The target is an AAA family ATPase from Pseudomonas chlororaphis.

Target sequence: MENIAQVINPDDYLETEFGREFTPERNKQAWALAYARLETELARAAAGARLYVVMGVQGAGKSRWVAENAERLGARAIVFDAALPARRHRQRLLALARQYAVPVIGVFVRASLEQALLRNARRALDKRVPEAALKSVFAMLEPPCEAEGFLRVESAGEGDLG

Starting minibinder: SEEEELEEKIRFFEYMRRQLPDVDIFGLDSDDDKPVDDFLSEVFEDEEEKESYKEAFKKYKKLLRSR

This is the structural model for those sequences.
């Protein structure tokens, strides 16, 4: 039996048979459930475990990065996959990992706005993000840095042609 | 259509709430418009577009309260 990283994505808790229900409780519950699962995984983390926080806008390639790397990272790794564009959005994750003494690696998946919009437009309609929302997340981006509390930061993708 | 445009803007607010775990980002539980005004000013430069989203936010807030 193959052991791979545990992947946590708040969007996984938004899939209901009700579809487009506009309830604040359901939206709040998705993040609460994701954090509860994260705390469970951190509490049972083995020595040498790492939390990988995968950040970037919808369409940047976060799901591809996770799919390509989950086996390499192994069963000790925990992956948290969410946009988290600014420092203030990351503080709770970093504090929680610090509480359990699990080092955190930031993975910033880069894409140009044009690439992200094109990839988003190819998605199935029920998974497609409104363009204004994607642009809003992109405008908020603050590249992660070690000063926030990451052990290190890795970049992926082709958004910056530096 | 006007209804399709409203629905898209409502989806905008729903999506931003899902991606940004800050429970006070829009100030949904108060009559103070400053939180949503600050947010929309951060992401939209065009005042007509910003005002259109502000109008949609009022309808979104009313929808949530009716549930």
């Amino acid at each position: 039996m193959e052991n791979i990283a545990q992947v946590i994505n708040p969007d996984d808790y938004l899939e209901t048979e009700f579809g487009r229900e506009f309830t604040p409780e359901r939206n709040k519950q998705a993040w609460a459930l994701a954090y509860a699962r994260l705390e469970t995984e951190l509490a049972r983390a083995a020595a040498g475990a790492r939390l990988y926080v995968v950040m970037g806008v919808q369409g940047a390639g976060k799901s591809r990065w996770v799919a390509e790397n989950a086996e390499r990272l192994g069963a000790r790794a925990i992956v948290f996959d969410a946009a988290l564009p600014a420092r203030r959005h990351r503080q709770r994750l970093l504090a929680l990992a610090r509480q359990y003494a699990v080092p955190v690696i930031g993975v910033f998946v880069r894409a140009s706005l044009e690439q992200a919009l094109l990839r988003n437009a190819r998605r199935a309609l029920d998974k497609r993000v409104p363009e204004a929302a994607l642009k809003s997340v992109f405008a908020m981006l603050e590249p992660p840095c070690e000063a926030e509390g990451f052990l290190r930061v890795e970049s992926a993708g082709e958004g910056d042609l530096g | 259509s006007e209804e399709e445009e409203l629905e898209e803007k409502i989806r905008f607010f729903e999506y931003m709430r899902r991606q940004l775990p800050d429970v006070d980002i829009f100030g949904l539980d108060s009559d103070d418009d400053k939180p949503v005004d600050d947010f929309l000013s951060e992401v939209f430069e065009d005042e007509e577009e910003k005002e259109s989203y502000k109008e949609a936010f009022k309808k979104y807030k009313k929808l949530l309260r009716s549930r």

Every structure and every verdict on binding here is predicted, and none has been measured.

The first variant, R17K/D29K, is less likely to bind than the starting design, by the model. R17, in the binder's first helix, originally rests against target P24, while D29 sits in a loop without a lasting contact. With two lysines, the binder can no longer be placed reliably. Either the altered contact or the charge reversal could be responsible, and the starting design remains the incumbent.

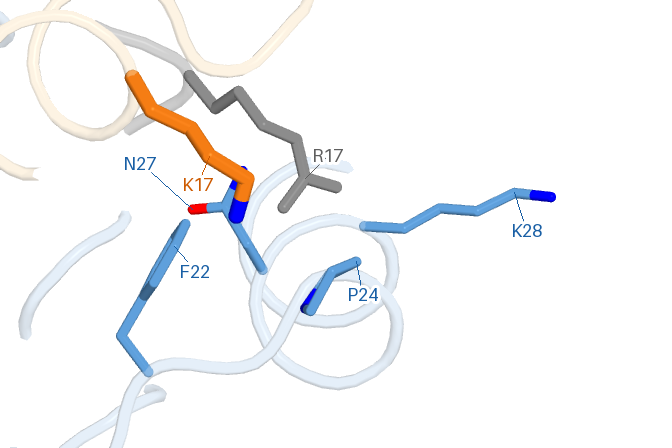
R17K beside target F22, P24, N27 and K28, with the old side chain gray, the new one orange and the target's residues blue. In every panel, a dashed line is a polar contact in that particular model; the discussion ignores those that don't recur across predictions.

L20K lowers the predicted chance of binding. The leucine, in the loop after helix 1, lies against target P85, H89 and M140, and the lysine variant finds no dependable position. A charge probably suits this largely nonpolar patch poorly.

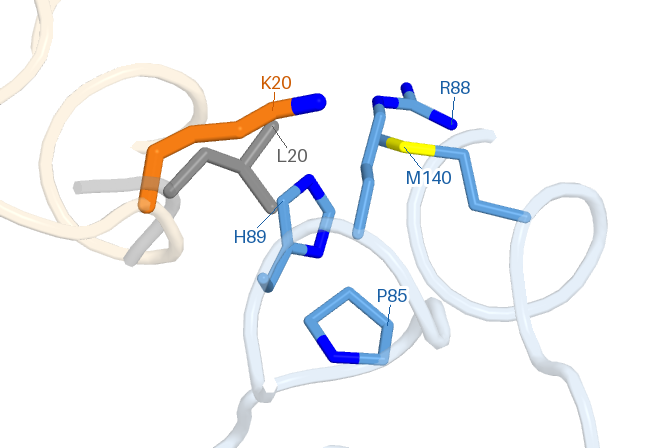
L20K with target P85, R88, H89 and M140.

With L20Y, the model again finds binding less likely, and the docking is uncertain. Tyrosine offers plenty of nonpolar surface, but its rigid ring and hydroxyl may not fit the space leucine fills.

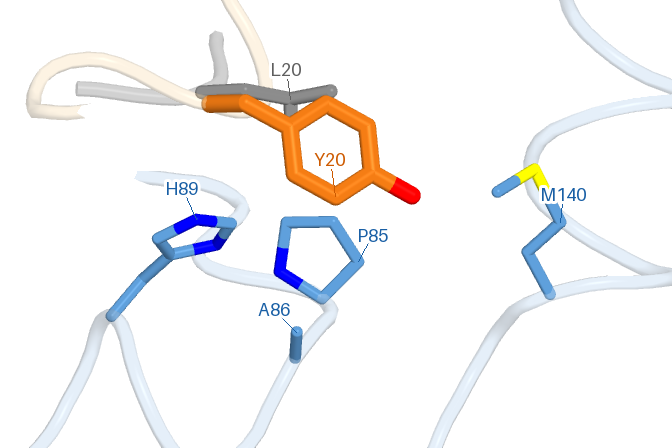
L20Y with target P85, A86, H89 and M140.

R18L leaves the predicted prospects about the same. In helix 1, the arginine touches target L14 and N27 and hydrogen-bonds through its backbone to W31. Leucine keeps all of these and adds target F22, while binder F12 loses target S136. The charge at position 18 appears dispensable here, but the swap is not adopted.

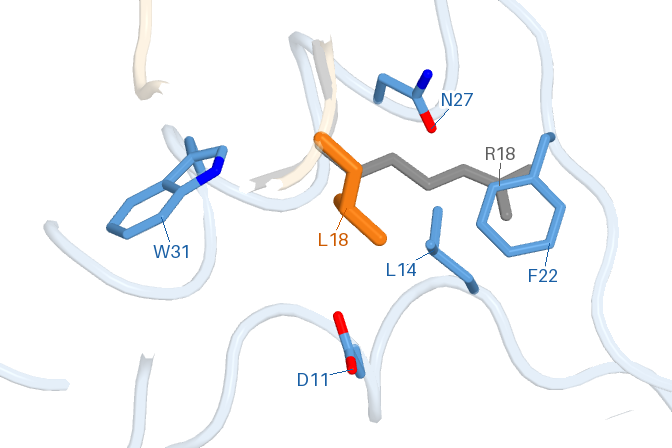
R18L with target D11, L14, F22, N27 and W31.

L20M is about as likely to bind as the incumbent, by the model. Methionine holds target H89 and M140 but gives up P85. Elsewhere, binder R17 gains a backbone hydrogen bond to target N27, and binder Q19 meets target A83. A flexible, nonpolar chain near leucine's size seems acceptable, though leucine stays.

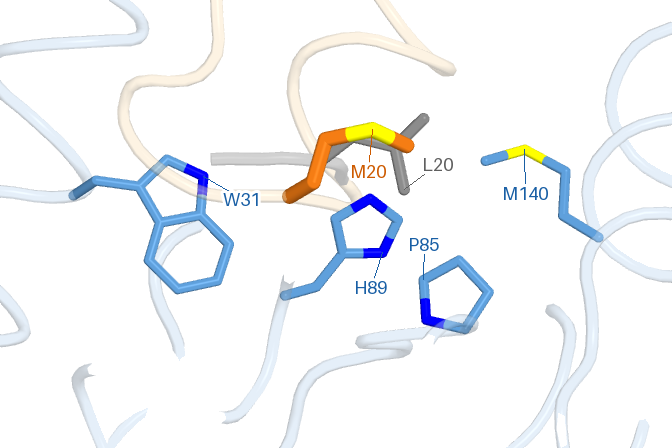
L20M with target W31, P85, H89 and M140.

E8W makes no real difference to the prediction. The helix 1 glutamate only grazes target P130 and E131, whereas tryptophan settles against V129 and P130. Binder R11 gains a hydrogen bond to the backbone of target L125, binder E14 and Y15 reach target T23 and Q58 respectively, and binder F12 loses S136. More contact does not necessarily make a better design, and the incumbent stands.

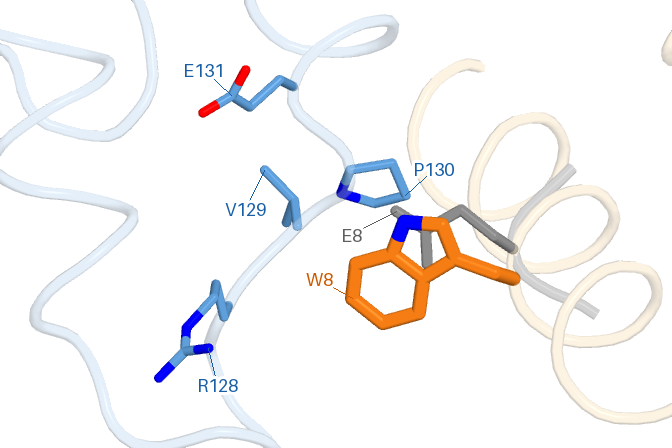
E8W with target R128, V129, P130 and E131.

The pair M16K/F39Y comes out less likely to bind in the model, with no trustworthy placement. In the incumbent, M16 of helix 1 covers target A133, S136 and V137, and F39 of helix 2 leans on target M140. Both swaps bring polar groups to a mostly nonpolar helix face, a plausible cost that cannot be assigned to either alone.

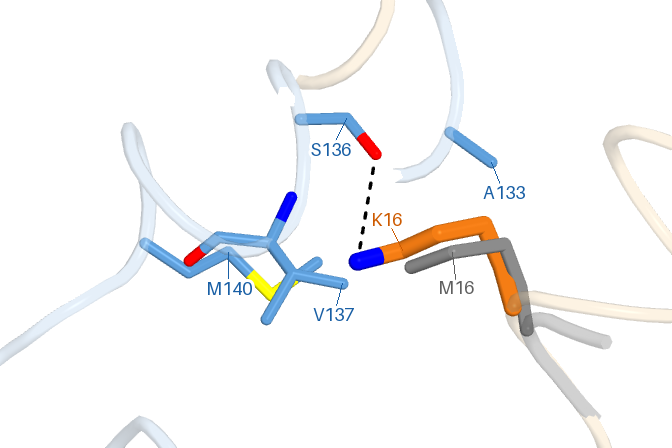
M16K with target A133, S136, V137 and M140.

For Y53R, the computed likelihood of binding holds level. The helix 3 tyrosine just brushes target A132, and arginine has no persistent partner. Binder Q19 picks up target V137 as binder R11 lets go of P130. The position looks peripheral, and the swap is set aside.

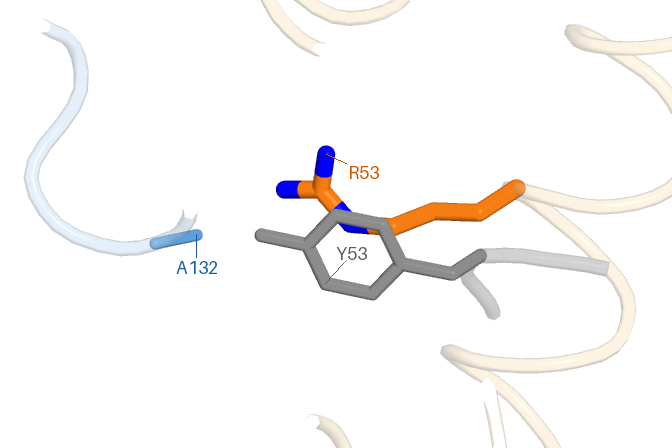
Y53R near target A132.

E7F is neither more nor less likely to bind, by the model, and is not kept. Neither side chain at this helix 1 position engages the target consistently, so the added ring apparently has nothing to bury itself against.

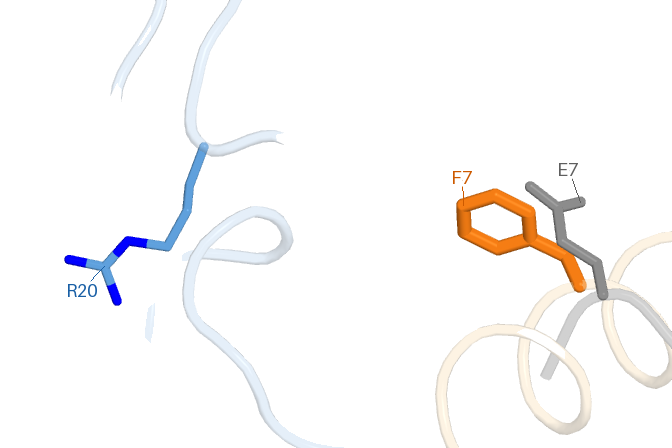
E7F near target R20.

I10L/L64M draws much the same prediction as the incumbent. Position 10, in helix 1, stays clear of the target either way. In helix 3, methionine keeps the leucine's contact with target P24 and adds T23, while binder R18 and Q19 gain target D11 and A83 respectively. These conservative swaps are tolerated but not carried forward.

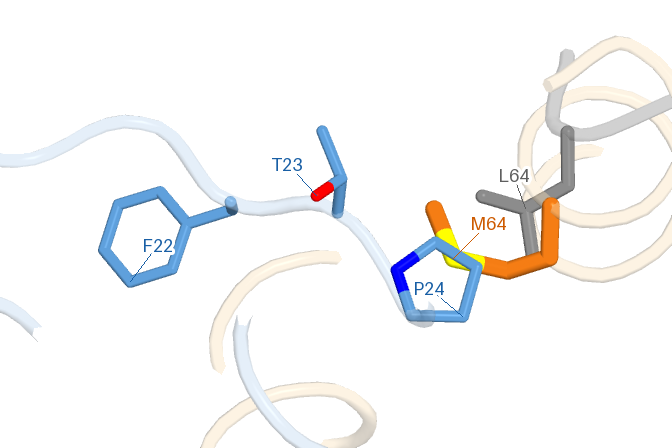
L64M with target F22, T23 and P24.

L20W makes binding less likely in the model. Leucine's contacts with target P85, H89 and M140 give way to an unresolved arrangement. Taken with the lysine, tyrosine and methionine variants, this suggests a site that accepts a medium nonpolar chain but neither a charge nor a bulky ring.

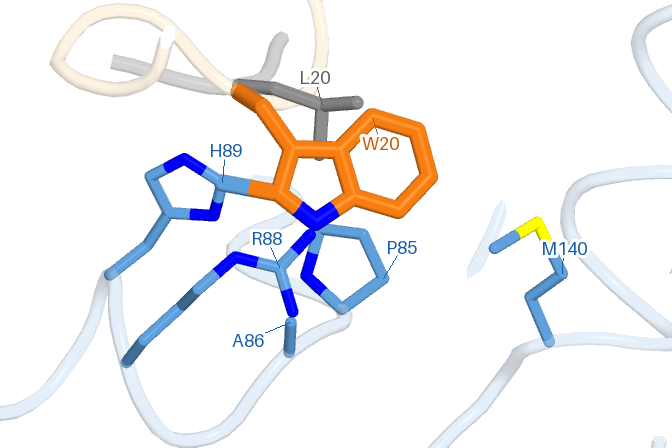
L20W with target P85, A86, R88, H89 and M140.

After E42T, the predicted odds of binding fall. The helix 2 glutamate makes only glancing contact with target R88 and M140, yet the threonine variant cannot be docked with confidence. So faint a contact hardly explains the result, although attraction between the glutamate and R88 may contribute.

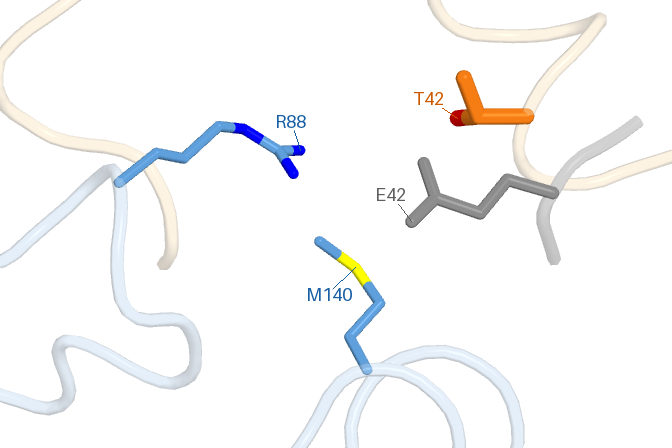
E42T with target R88 and M140.

E42R is likewise less likely to bind, by the model, and its position on the target is unclear. Arginine could repel target R88, but since neutral threonine also does worse, loss of the negative charge is the simpler inference.

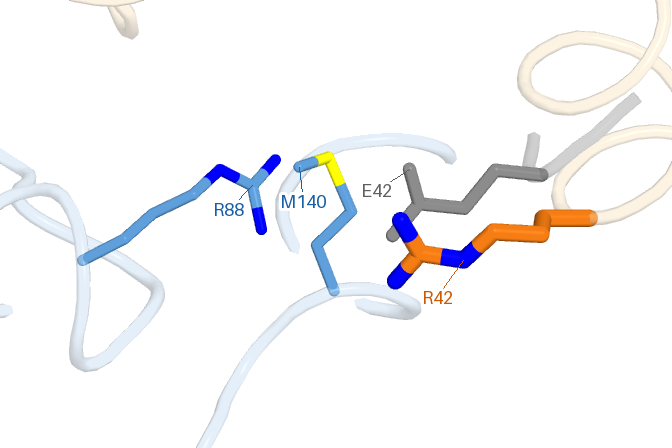
E42R with target R88 and M140.

V23P is more likely to bind, by the model, and becomes the incumbent. The valine, in the loop after helix 1, has no regular partner, whereas proline rests against target K28. Proline also restricts the backbone, so it may steady the loop that carries binder L20 and P21.

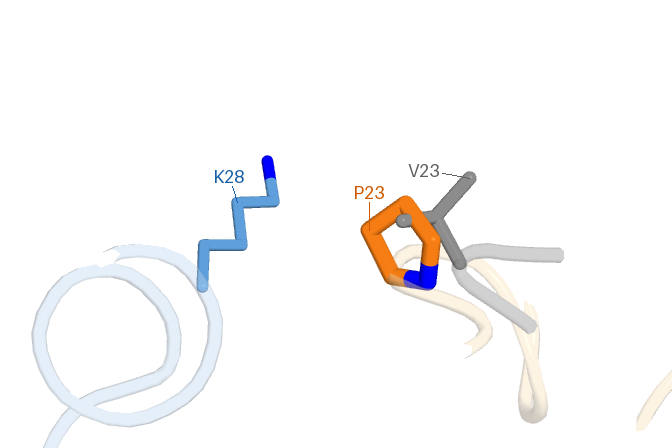
V23P with target K28.

Added to this new incumbent, R67M leaves the modelled chance of binding essentially unchanged. The binder's C-terminal arginine makes no sustained contact, and methionine merely skims target E21 and F22. A salt bridge appears between binder D29 and target K28, but brings no evident advantage, and R67 stays.

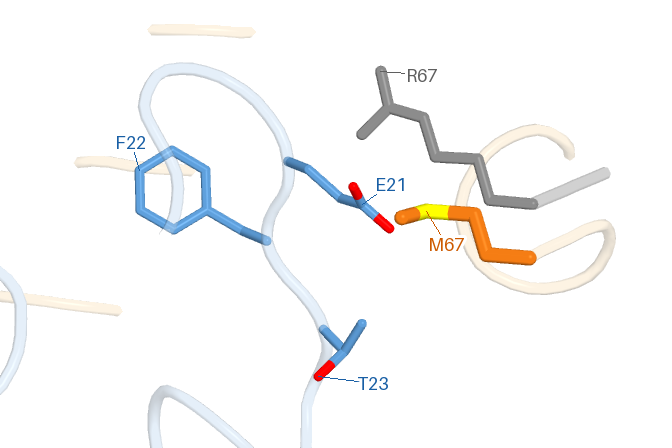
R67M with target E21, F22 and T23.

F12I is far less likely to bind, by the model. The phenylalanine of helix 1 spreads across target A132, A133 and S136, and with isoleucine no convincing complex emerges. Such small target side chains probably leave a shallow surface that a broad ring covers and a shorter, branched chain cannot.

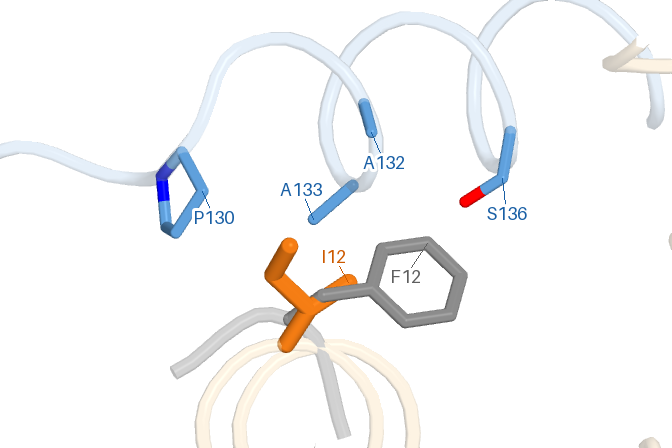
F12I with target P130, A132, A133 and S136.

F39W reduces the predicted likelihood of binding. The phenylalanine's contact with target M140 is replaced by an uncertain docking. Tryptophan is still aromatic, so its greater bulk may be the difficulty, either at the interface or within the binder's own fold.

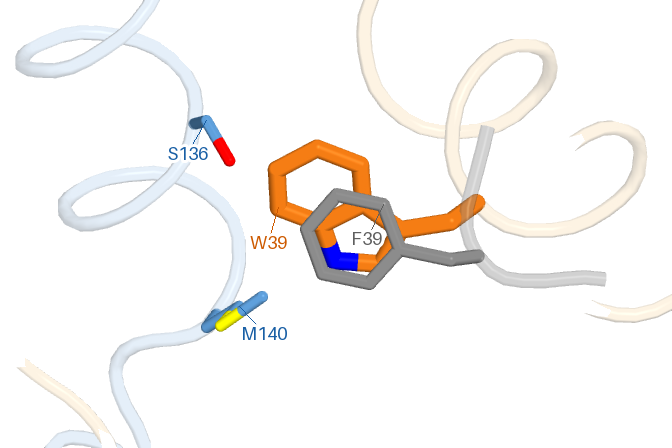
F39W with target S136 and M140.

With F39M/L64K, the model rates binding far less likely and offers no reliable placement. Methionine removes the ring beside target M140. L64 has no stable target contact in this incumbent, though a lysine there could disturb the binder itself. The effects cannot be separated, but every variant that replaces F39 has fared worse.

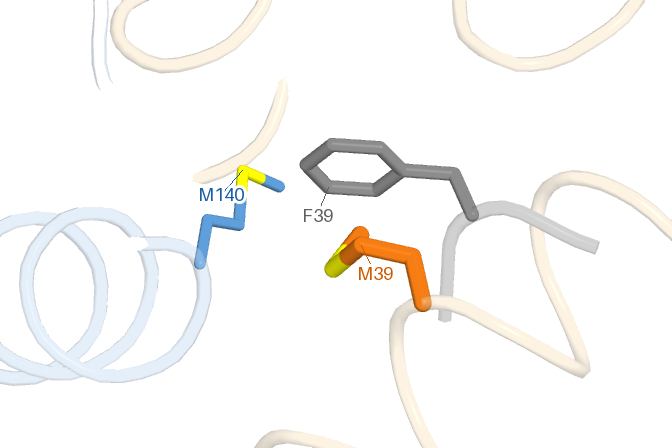
F39M with target M140.

M16I/R17I is far more likely to bind, by the model, and takes over as the incumbent. I16 keeps only target A133 of the methionine's contacts, dropping S136 and V137, while I17 retains target P24 and adds F22. Binder R11 leaves target P130 for D126 and K127 and gains a hydrogen bond to the backbone of L125. Binder F12 and R18 lose target S136 and L14 respectively. A nonpolar residue plausibly suits F22 and P24 better than a charged one, and the helix may seat itself differently, but neither swap can be credited alone.

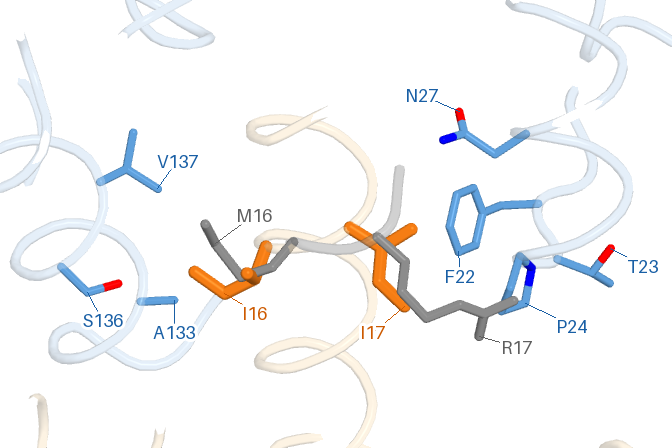
M16I/R17I with target F22, T23, P24, N27, A133, S136 and V137.

The best design overall carries M16I/R17I/V23P. It is predicted to be far more likely to bind than the start, and its interface is modelled with confidence.

Final sequence: SEEEELEEKIRFFEYIIRQLPDPDIFGLDSDDDKPVDDFLSEVFEDEEEKESYKEAFKKYKKLLRSR

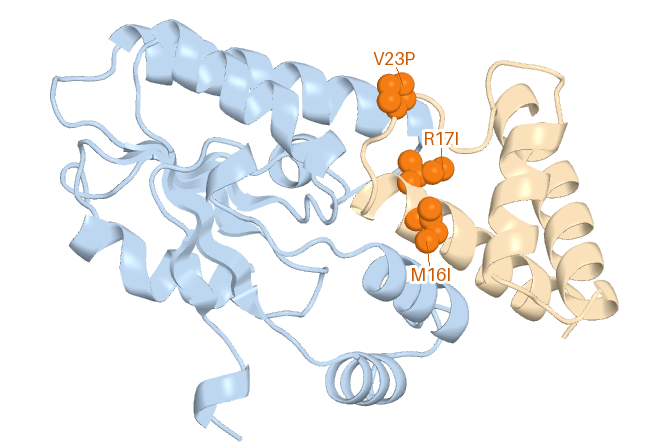
The final complex, with the target pale blue, the binder pale orange and the side chains that differ from the start as orange spheres.

The predictions favor a binder whose first helix and following loop carry the interface with closely fitted nonpolar side chains. They prefer phenylalanine at 12, over target P130, A132 and A133, and isoleucines together at 16 and 17, facing target A133 and the F22 and P24 patch respectively. Position 20 calls for leucine or methionine against target H89 and M140, and position 39 for phenylalanine beside M140. Proline is favored at 23, although its contact with target K28 does not persist in the final model. Binder Y15 and P21 add contacts around target V129 and W31 respectively, but neither was varied.

Polar contacts surround this core in the final model. Binder R11 hydrogen-bonds to the backbone of target L125 and R128, and binder Q19 to target Q58. Binder R18, D22 and D29 form salt bridges with target D11, R88 and K28 respectively, though R18 also lies near the like charge of target R20. Glutamate at binder position 42 is worth keeping despite its faint contact.

The predictions argue against a charge or large ring at 20, isoleucine in place of the ring at 12, and tryptophan at 39. Paired swaps that introduce lysine at 16, 17, 29 or 64 also fare worse, with individual blame unresolved. Adding nonpolar surface at the margins, at 7, 8 or 67, brings no predicted gain.